# Antibody mutations at a helix-and-loop site of a MerR-type domain

The site poses a mixed chemical problem. Its helices present positively charged lysines beside aromatic and aliphatic side chains, while a short loop offers both hydrophobic surface and backbone hydrogen-bonding groups. A binder has to reconcile charge, shape and polarity across one surface.

The target is an HTH merR-type domain-containing protein from a candidate division KSB1 bacterium, possibly a single domain of it, and the binder is an antibody Fv. All structures and binding changes here come from computation, and none has been measured.

Target sequence: MEKVYLTVNEASKKTSVSVHTLRYWEKVFDGILVPLRTKGNQRRYSPKDIEIIFSIKKLLKDDLYSTAGAKKILKKEK

Starting Fv: VH: QVQLQQSGPELVRPGASVKMSCKASGYTDKFDEIHWVKQRPGQALEWIGMIQRLFGEVTLNQKFRGKATLNVDKSSNTAYMQLSSLTSEDSAVYYCARKDDDVYYWGQGTTLTVSS VL: DIQMTQSPASLSASVGETVTITCRASENIDDDLTWYQQKQGKSPQLLVYNTDTLFEGVPSRFSGSGSGTQFSLKINSLQPEDFGGYFCQHDRYTRRTFGGGTKLEVK

Modelled complex:
């Protein structure tokens, strides 16, 4: 059975982004990084969400954008 | 309502170190950034760096590498900046600012005078 | 680093006049420009962010405009409390830089 959605711990391991940072990016990149919530209010990350996390990571760590700059780039990419 | 209170003015001699504080008053469990800025009289503001309050990740302006050290104490909601090997060029007002979304909220500033 | 060039460095005006302050970035910063007011001996106070969005509580006589590399702050019908310092800041990249400032003085 292929796993489609990841927990926050699984997403953290896959992306090498800490759980705290993922929660922070969810707030900062609202409307862009929007993982599903279970009935118990637990986060579930789709393959698209993982791609978004990698994009955020590249913009902030490699390209040295601020969160404000990165947010505008991601919003323009539709 | 969160306010930033910075530590009082400092008068120090060259070669010393100083540690300034920036305390968020009131309860805050928010993910935010604390930025530090230097302002010498008659000069533009200069960004020193920032620290992620909850997890302590630091991003520092390369110009201040070795000069400034940023820390946070989550239990007291206080950010600290230490400046080392002080010279007269370090005499300035130092601000902390809390960034929440696209908005900055500024502390009152700490005046540092480095005098022989 | 992005250089922020602000003009004029000083400006004299009377109550009731309209003034414009400009800020130029050395490279494209889209609309990631912030304006501050700073009274002597006081901390910066946010006026405008994202080029043209007024901060809560800022009077509507303040307005920002521009994009890319050229930006302006306009103050309509100056009031006595508007005299003081003004500067811009980009928020595009991690290392922020600031304009040199404009002193707005009463004539």

Numbering runs sequentially along each chain, with antibody residues marked heavy or light. Each mutant is built from, and compared with, the working design, meaning the best one so far.

## Heavy D101E

Heavy D101E is predicted to leave the stability of the complex about unchanged. The aspartate in CDR-H3 only grazes target K71, and the longer glutamate finds no lasting partner. The same charge with more reach brings no evident benefit, so aspartate stays.

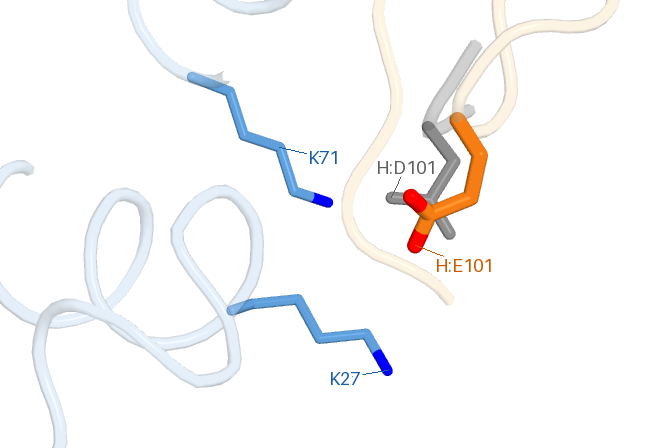
Heavy D101E near target K27 and K71, with the old side chain gray, the new one orange and target residues blue. Throughout, dashed lines are the polar contacts of just the one model drawn; the discussion ignores those that don't recur across predictions.

## Light D31M

Light D31M is predicted to destabilize the complex severely. This CDR-L1 aspartate lies against target K72 and forms a salt bridge with it. With methionine, the binder cannot be placed reliably, so its contacts are unknown. The lost negative charge is the likely cause, and the mutation is dropped.

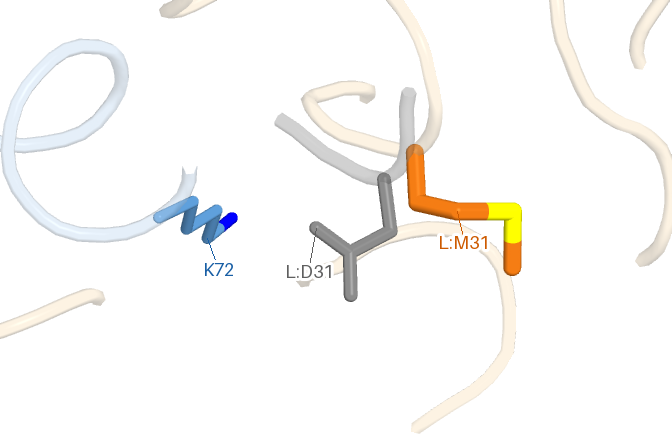
Light D31M beside target K72.

## Light Y93L

The prediction for light Y93L is a less stable complex. The CDR-L3 tyrosine rests against target Y65, whereas the leucine mutant has no trustworthy binding geometry. Leucine is hydrophobic but lacks the broad, flat ring that may suit this neighbor. Tyrosine is retained.

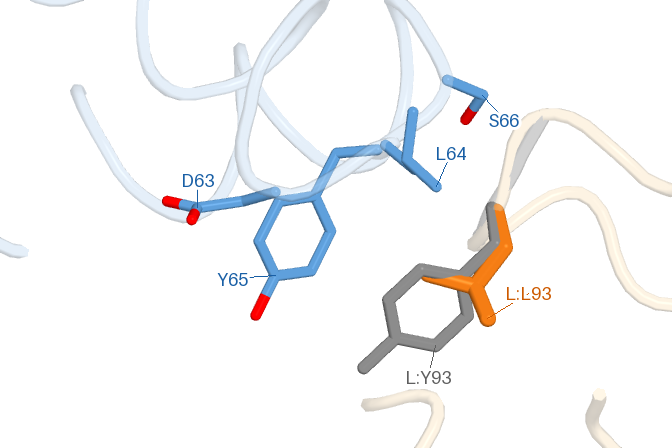
Light Y93L with target D63, L64, Y65 and S66.

## Heavy F55I

Heavy F55I is predicted to stabilize the complex. Phenylalanine at this CDR-H2 position contacts target H20, while isoleucine meets both H20 and Y24. These residues lie a helical turn apart, and a compact, branched side chain plausibly fits between them better than a rigid ring. The mutant becomes the working design.

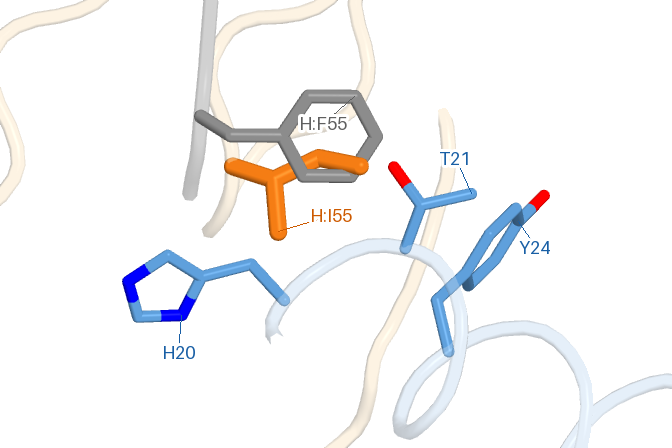
Heavy F55I with target H20, T21 and Y24.

## Light T94I

Light T94I brings a predicted stabilization and is carried forward. In CDR-L3, threonine donates or accepts side-chain hydrogen bonds with the backbone of target L64 and Y65. Isoleucine gives these up for hydrophobic contact with L64, while preserving the main-chain hydrogen bond to that residue.

Elsewhere, heavy L54 gains a backbone hydrogen bond to target H20 and contact with Y24. The benefit may therefore combine local packing with better seating of the heavy chain.

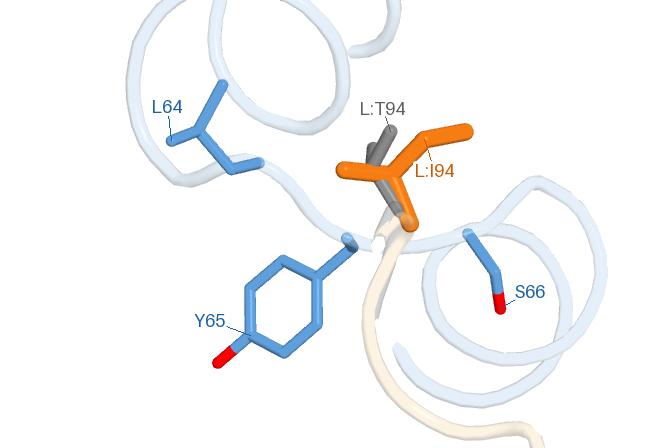
Light T94I against target L64, Y65 and S66.

## Heavy I55P

Heavy I55P is predicted to destabilize the complex. Proline still meets target H20 and Y24 and adds T21, but neighboring heavy L54 loses its hold on H20 and Y24, and heavy F31 leaves target V28. Proline's constrained backbone may reshape CDR-H2 at its neighbors' expense. Isoleucine remains.

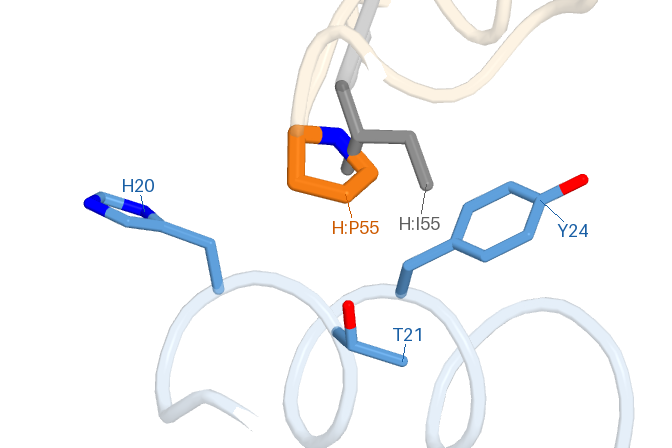
Heavy I55P with target H20, T21 and Y24.

## Heavy E33H

A large destabilization is predicted for heavy E33H, which is discarded. In the working design this CDR-H1 glutamate only brushes target T67. Histidine lies against target Y24, but heavy Q52 loses contact with Y24, heavy F31 with V28, and heavy L54 its hydrogen bond to H20. The ring may crowd an occupied patch, and losing the negative charge could also matter.

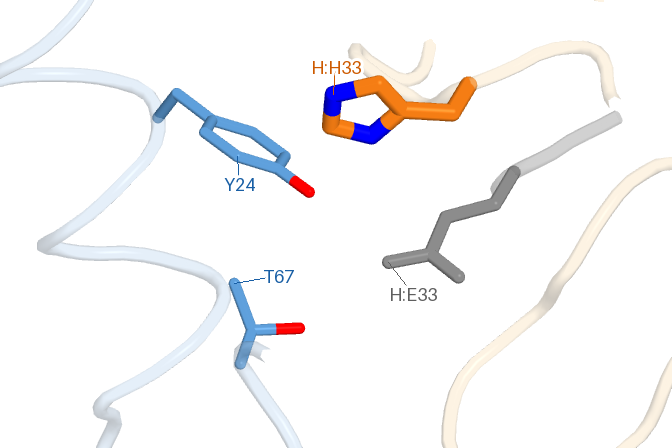
Heavy E33H with target Y24 and T67.

## Light R96G

Light R96G is predicted to destabilize the complex strongly, and arginine is kept. This CDR-L3 residue makes only marginal contact with target S66, yet the glycine mutant yields no dependable placement. So faint a contact does not explain the loss. Arginine may support the loop's shape, which flexible glycine could loosen.

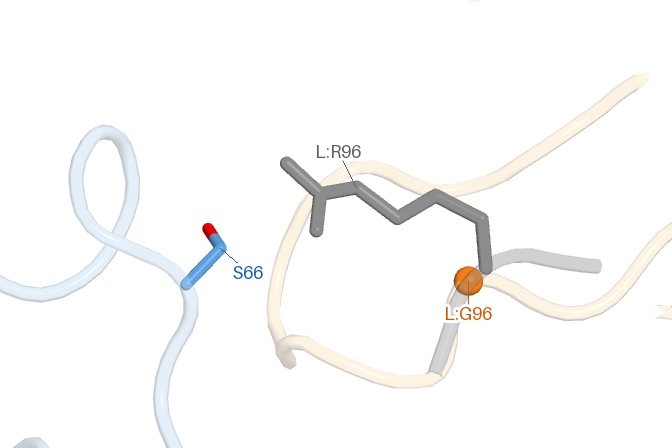
Light R96G near target S66.

## Heavy F31Y

With heavy F31Y, predicted stability stays about level. The CDR-H1 phenylalanine contacts target Y24 and V28, and tyrosine contacts Y24 and K27. Either ring appears able to cover this part of the helix, with no clear return from the hydroxyl. The working design keeps phenylalanine.

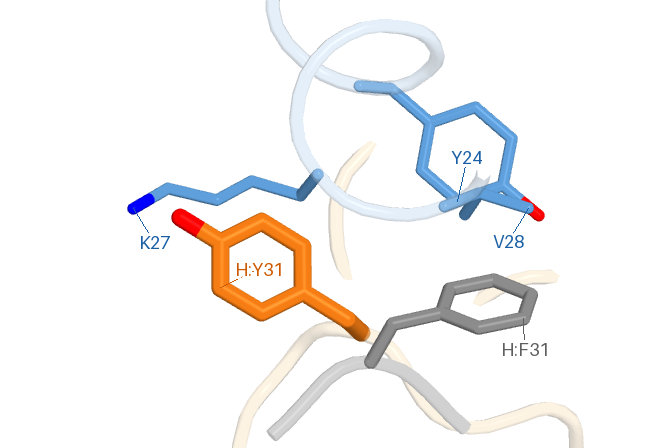
Heavy F31Y with target Y24, K27 and V28.

## Heavy I55F

Heavy I55F, which restores the starting residue with light I94 now present, is predicted to destabilize the complex. Phenylalanine touches target H20 but gives up isoleucine's contact with Y24. Heavy L54 also loses H20 and Y24, and heavy F31 loses V28. The preference for isoleucine holds in both backgrounds, so it stays.

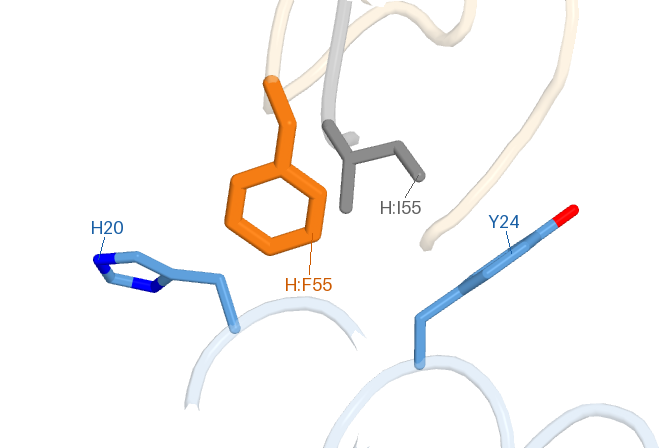
Heavy I55F with target H20 and Y24.

## Light D91Y

For light D91Y, the complex is predicted to be less stable. Both residues hydrogen-bond to target S66 through their CDR-L3 backbone, and tyrosine adds contact with A68. However, heavy F31 parts from target V28 and heavy L54 from Y24. Extra bulk may shift the binder, and a negative charge is lost near a lysine-rich helix. Aspartate is retained.

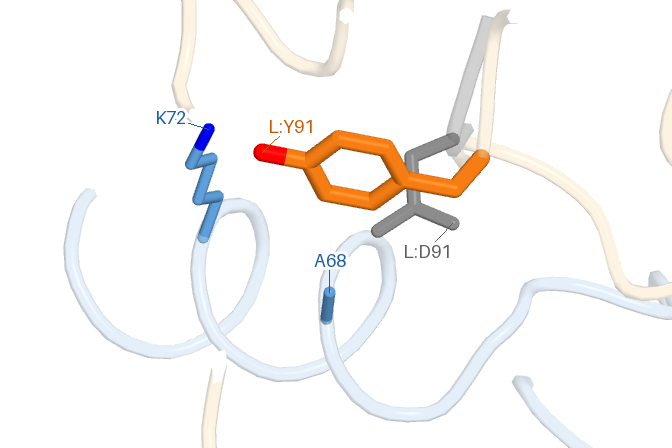
Light D91Y with target A68 and K72.

## Light I94Y

Light I94Y is predicted to destabilize the complex sharply and is set aside. Like isoleucine, tyrosine contacts target L64 and keeps the main-chain hydrogen bond. Heavy E33 gains a hydrogen bond to target Y24, but heavy L54 loses H20 and Y24, and heavy F31 loses V28. The larger ring may fit only by displacing the rest of the interface.

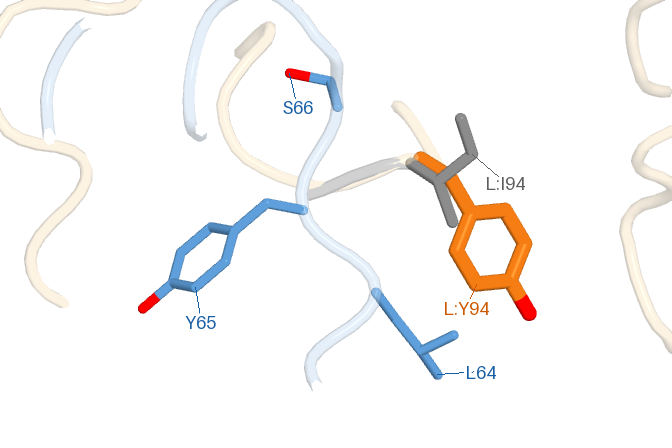
Light I94Y against target L64, Y65 and S66.

## Light N50Y

The complex is predicted to be far less stable with light N50Y. The CDR-L2 asparagine hydrogen-bonds to target K72, whereas tyrosine makes no persistent target contact. Light D30 picks up a salt bridge to K72, and heavy L54 loses target Y24. A small polar residue seems better suited to the lysine's surroundings, and asparagine stays.

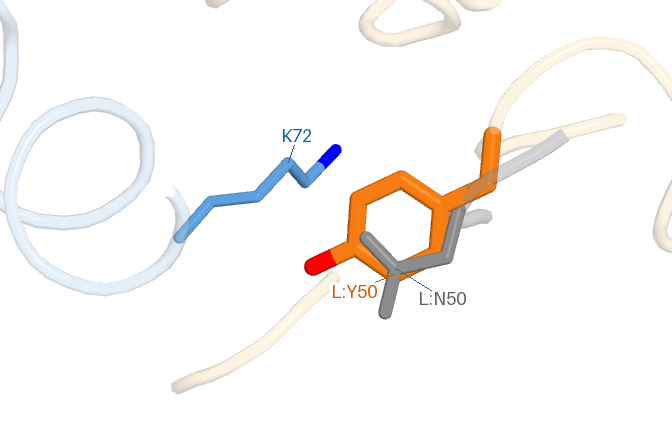
Light N50Y near target K72.

## Heavy I34L

Heavy I34L is predicted to stabilize the complex and joins the working design. Neither residue at this CDR-H1 position has a sustained target contact, so the contacts offer no explanation. Moving the side-chain branch might adjust the packing beneath the loop.

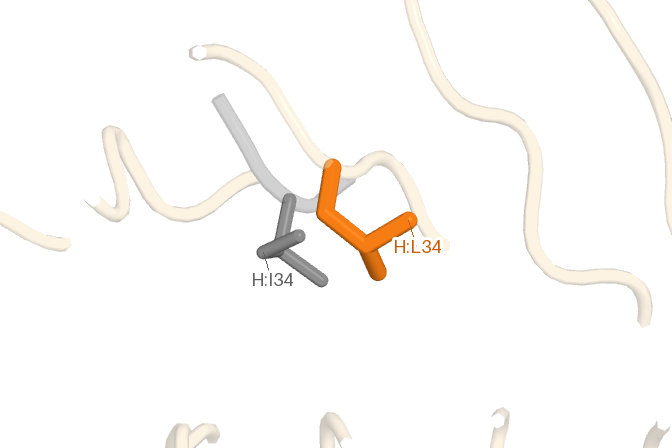
Heavy I34L, with no target residue close enough to draw.

## Heavy G56D

Heavy G56D has essentially no predicted effect on stability. Neither glycine nor aspartate at this CDR-H2 position engages the target consistently. A negative charge without a partner appears to add little, even against a basic site, so glycine is kept.

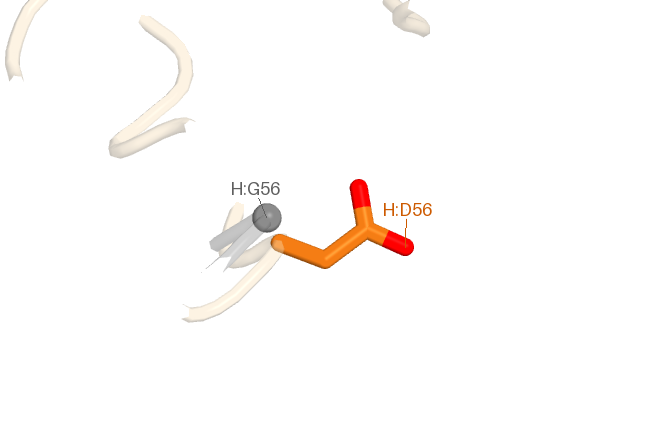
Heavy G56D, with no target residue near enough to show.

## Light Y93V

Light Y93V carries a large predicted destabilization. Valine still touches target Y65, and heavy E33 gains a hydrogen bond to T67, while heavy L54 loses Y24. Together with the leucine mutant, this suggests that a smaller aliphatic side chain cannot replace tyrosine's aromatic surface. Tyrosine remains.

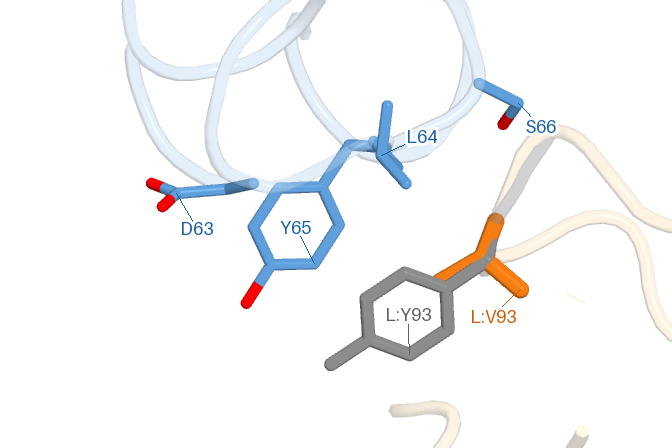
Light Y93V with target D63, L64, Y65 and S66.

## Light R92F

Light R92F is predicted to destabilize the complex and is not adopted. Phenylalanine preserves the CDR-L3 arginine's contacts with target Y65 and I73 and its backbone hydrogen bonds to S66, and adds G69. Heavy E33 gains a hydrogen bond to target T67, but heavy L54 loses Y24. The local contacts do not account for the result, though a rigid ring may adapt less well than arginine's flexible chain.

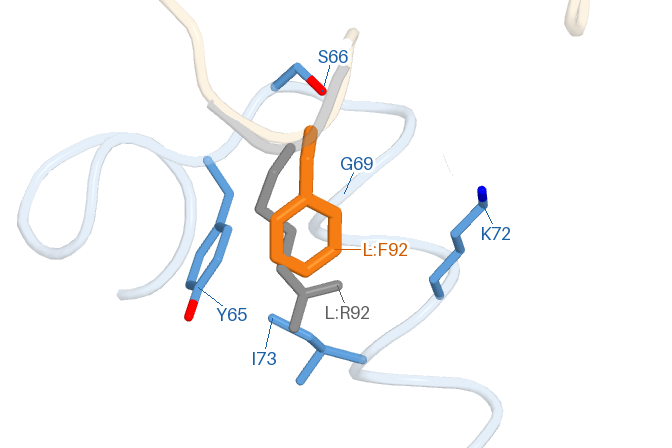
Light R92F with target Y65, S66, G69, K72 and I73.

## Heavy K99Y

A loss of stability is predicted for heavy K99Y. Lysine and tyrosine at this CDR-H3 position both just skim target A68, leaving the difference unexplained by contacts. The ring may disturb the antibody's own packing. Lysine stays.

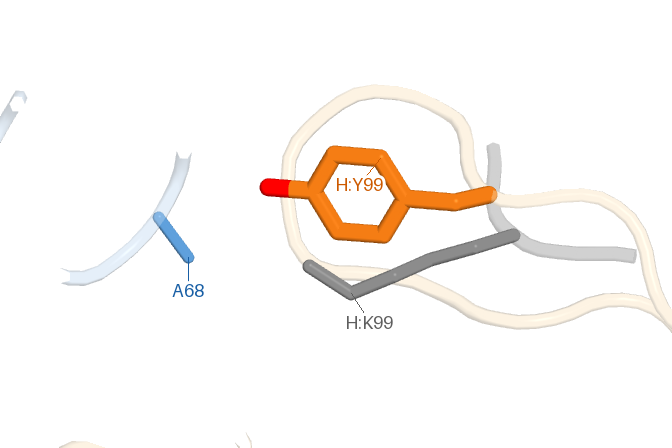
Heavy K99Y near target A68.

## The final design

The best design is heavy I34L + heavy F55I + light T94I. It is predicted to form a far more stable complex than the starting Fv, with a confidently modelled interface.

Final Fv: VH: QVQLQQSGPELVRPGASVKMSCKASGYTDKFDELHWVKQRPGQALEWIGMIQRLIGEVTLNQKFRGKATLNVDKSSNTAYMQLSSLTSEDSAVYYCARKDDDVYYWGQGTTLTVSS VL: DIQMTQSPASLSASVGETVTITCRASENIDDDLTWYQQKQGKSPQLLVYNTDTLFEGVPSRFSGSGSGTQFSLKINSLQPEDFGGYFCQHDRYIRRTFGGGTKLEVK

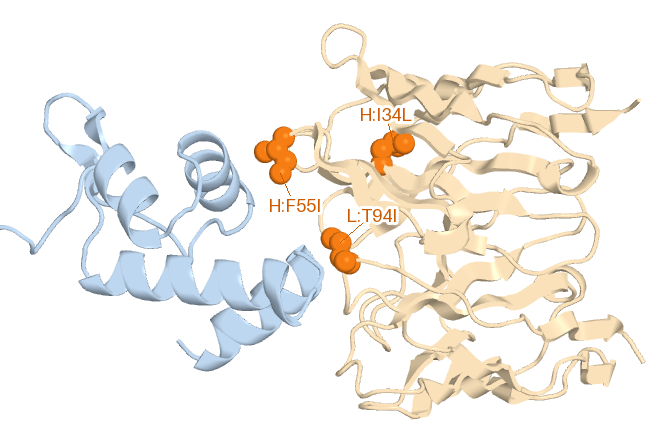
The final complex, with the target pale blue, the binder pale orange and side chains that differ from the start as orange spheres.

## What this target wants

The predictions favor acidic and small polar side chains around the target's lysines. In the final model, light D31 and D32 form salt bridges with K72, and light N50 hydrogen-bonds to it. Light D30 pairs with K76, heavy D101 with K71 and heavy E57 with K61.

At the target's L64–S66 loop, they favor CDR-L3 backbone hydrogen bonds supported by well-matched side chains: aspartate at light 91, arginine at light 92, tyrosine at light 93 against Y65, and isoleucine at light 94 against L64.

At target H20 and Y24, they favor a compact, branched hydrophobe at heavy 55. Heavy L54 also lies against Y24, while heavy D32 and Q52 hydrogen-bond to it. Behind the interface, leucine is preferred to isoleucine at heavy 34.

The predictions argue against removing the partners of K72, shrinking light Y93, and placing proline or phenylalanine at heavy 55. They also disfavor the rings tried at heavy 33 and 99 and light 50, 91, 92 and 94. A new local contact can come with losses elsewhere, and residues that hardly reach the target, such as light R96, may still be needed.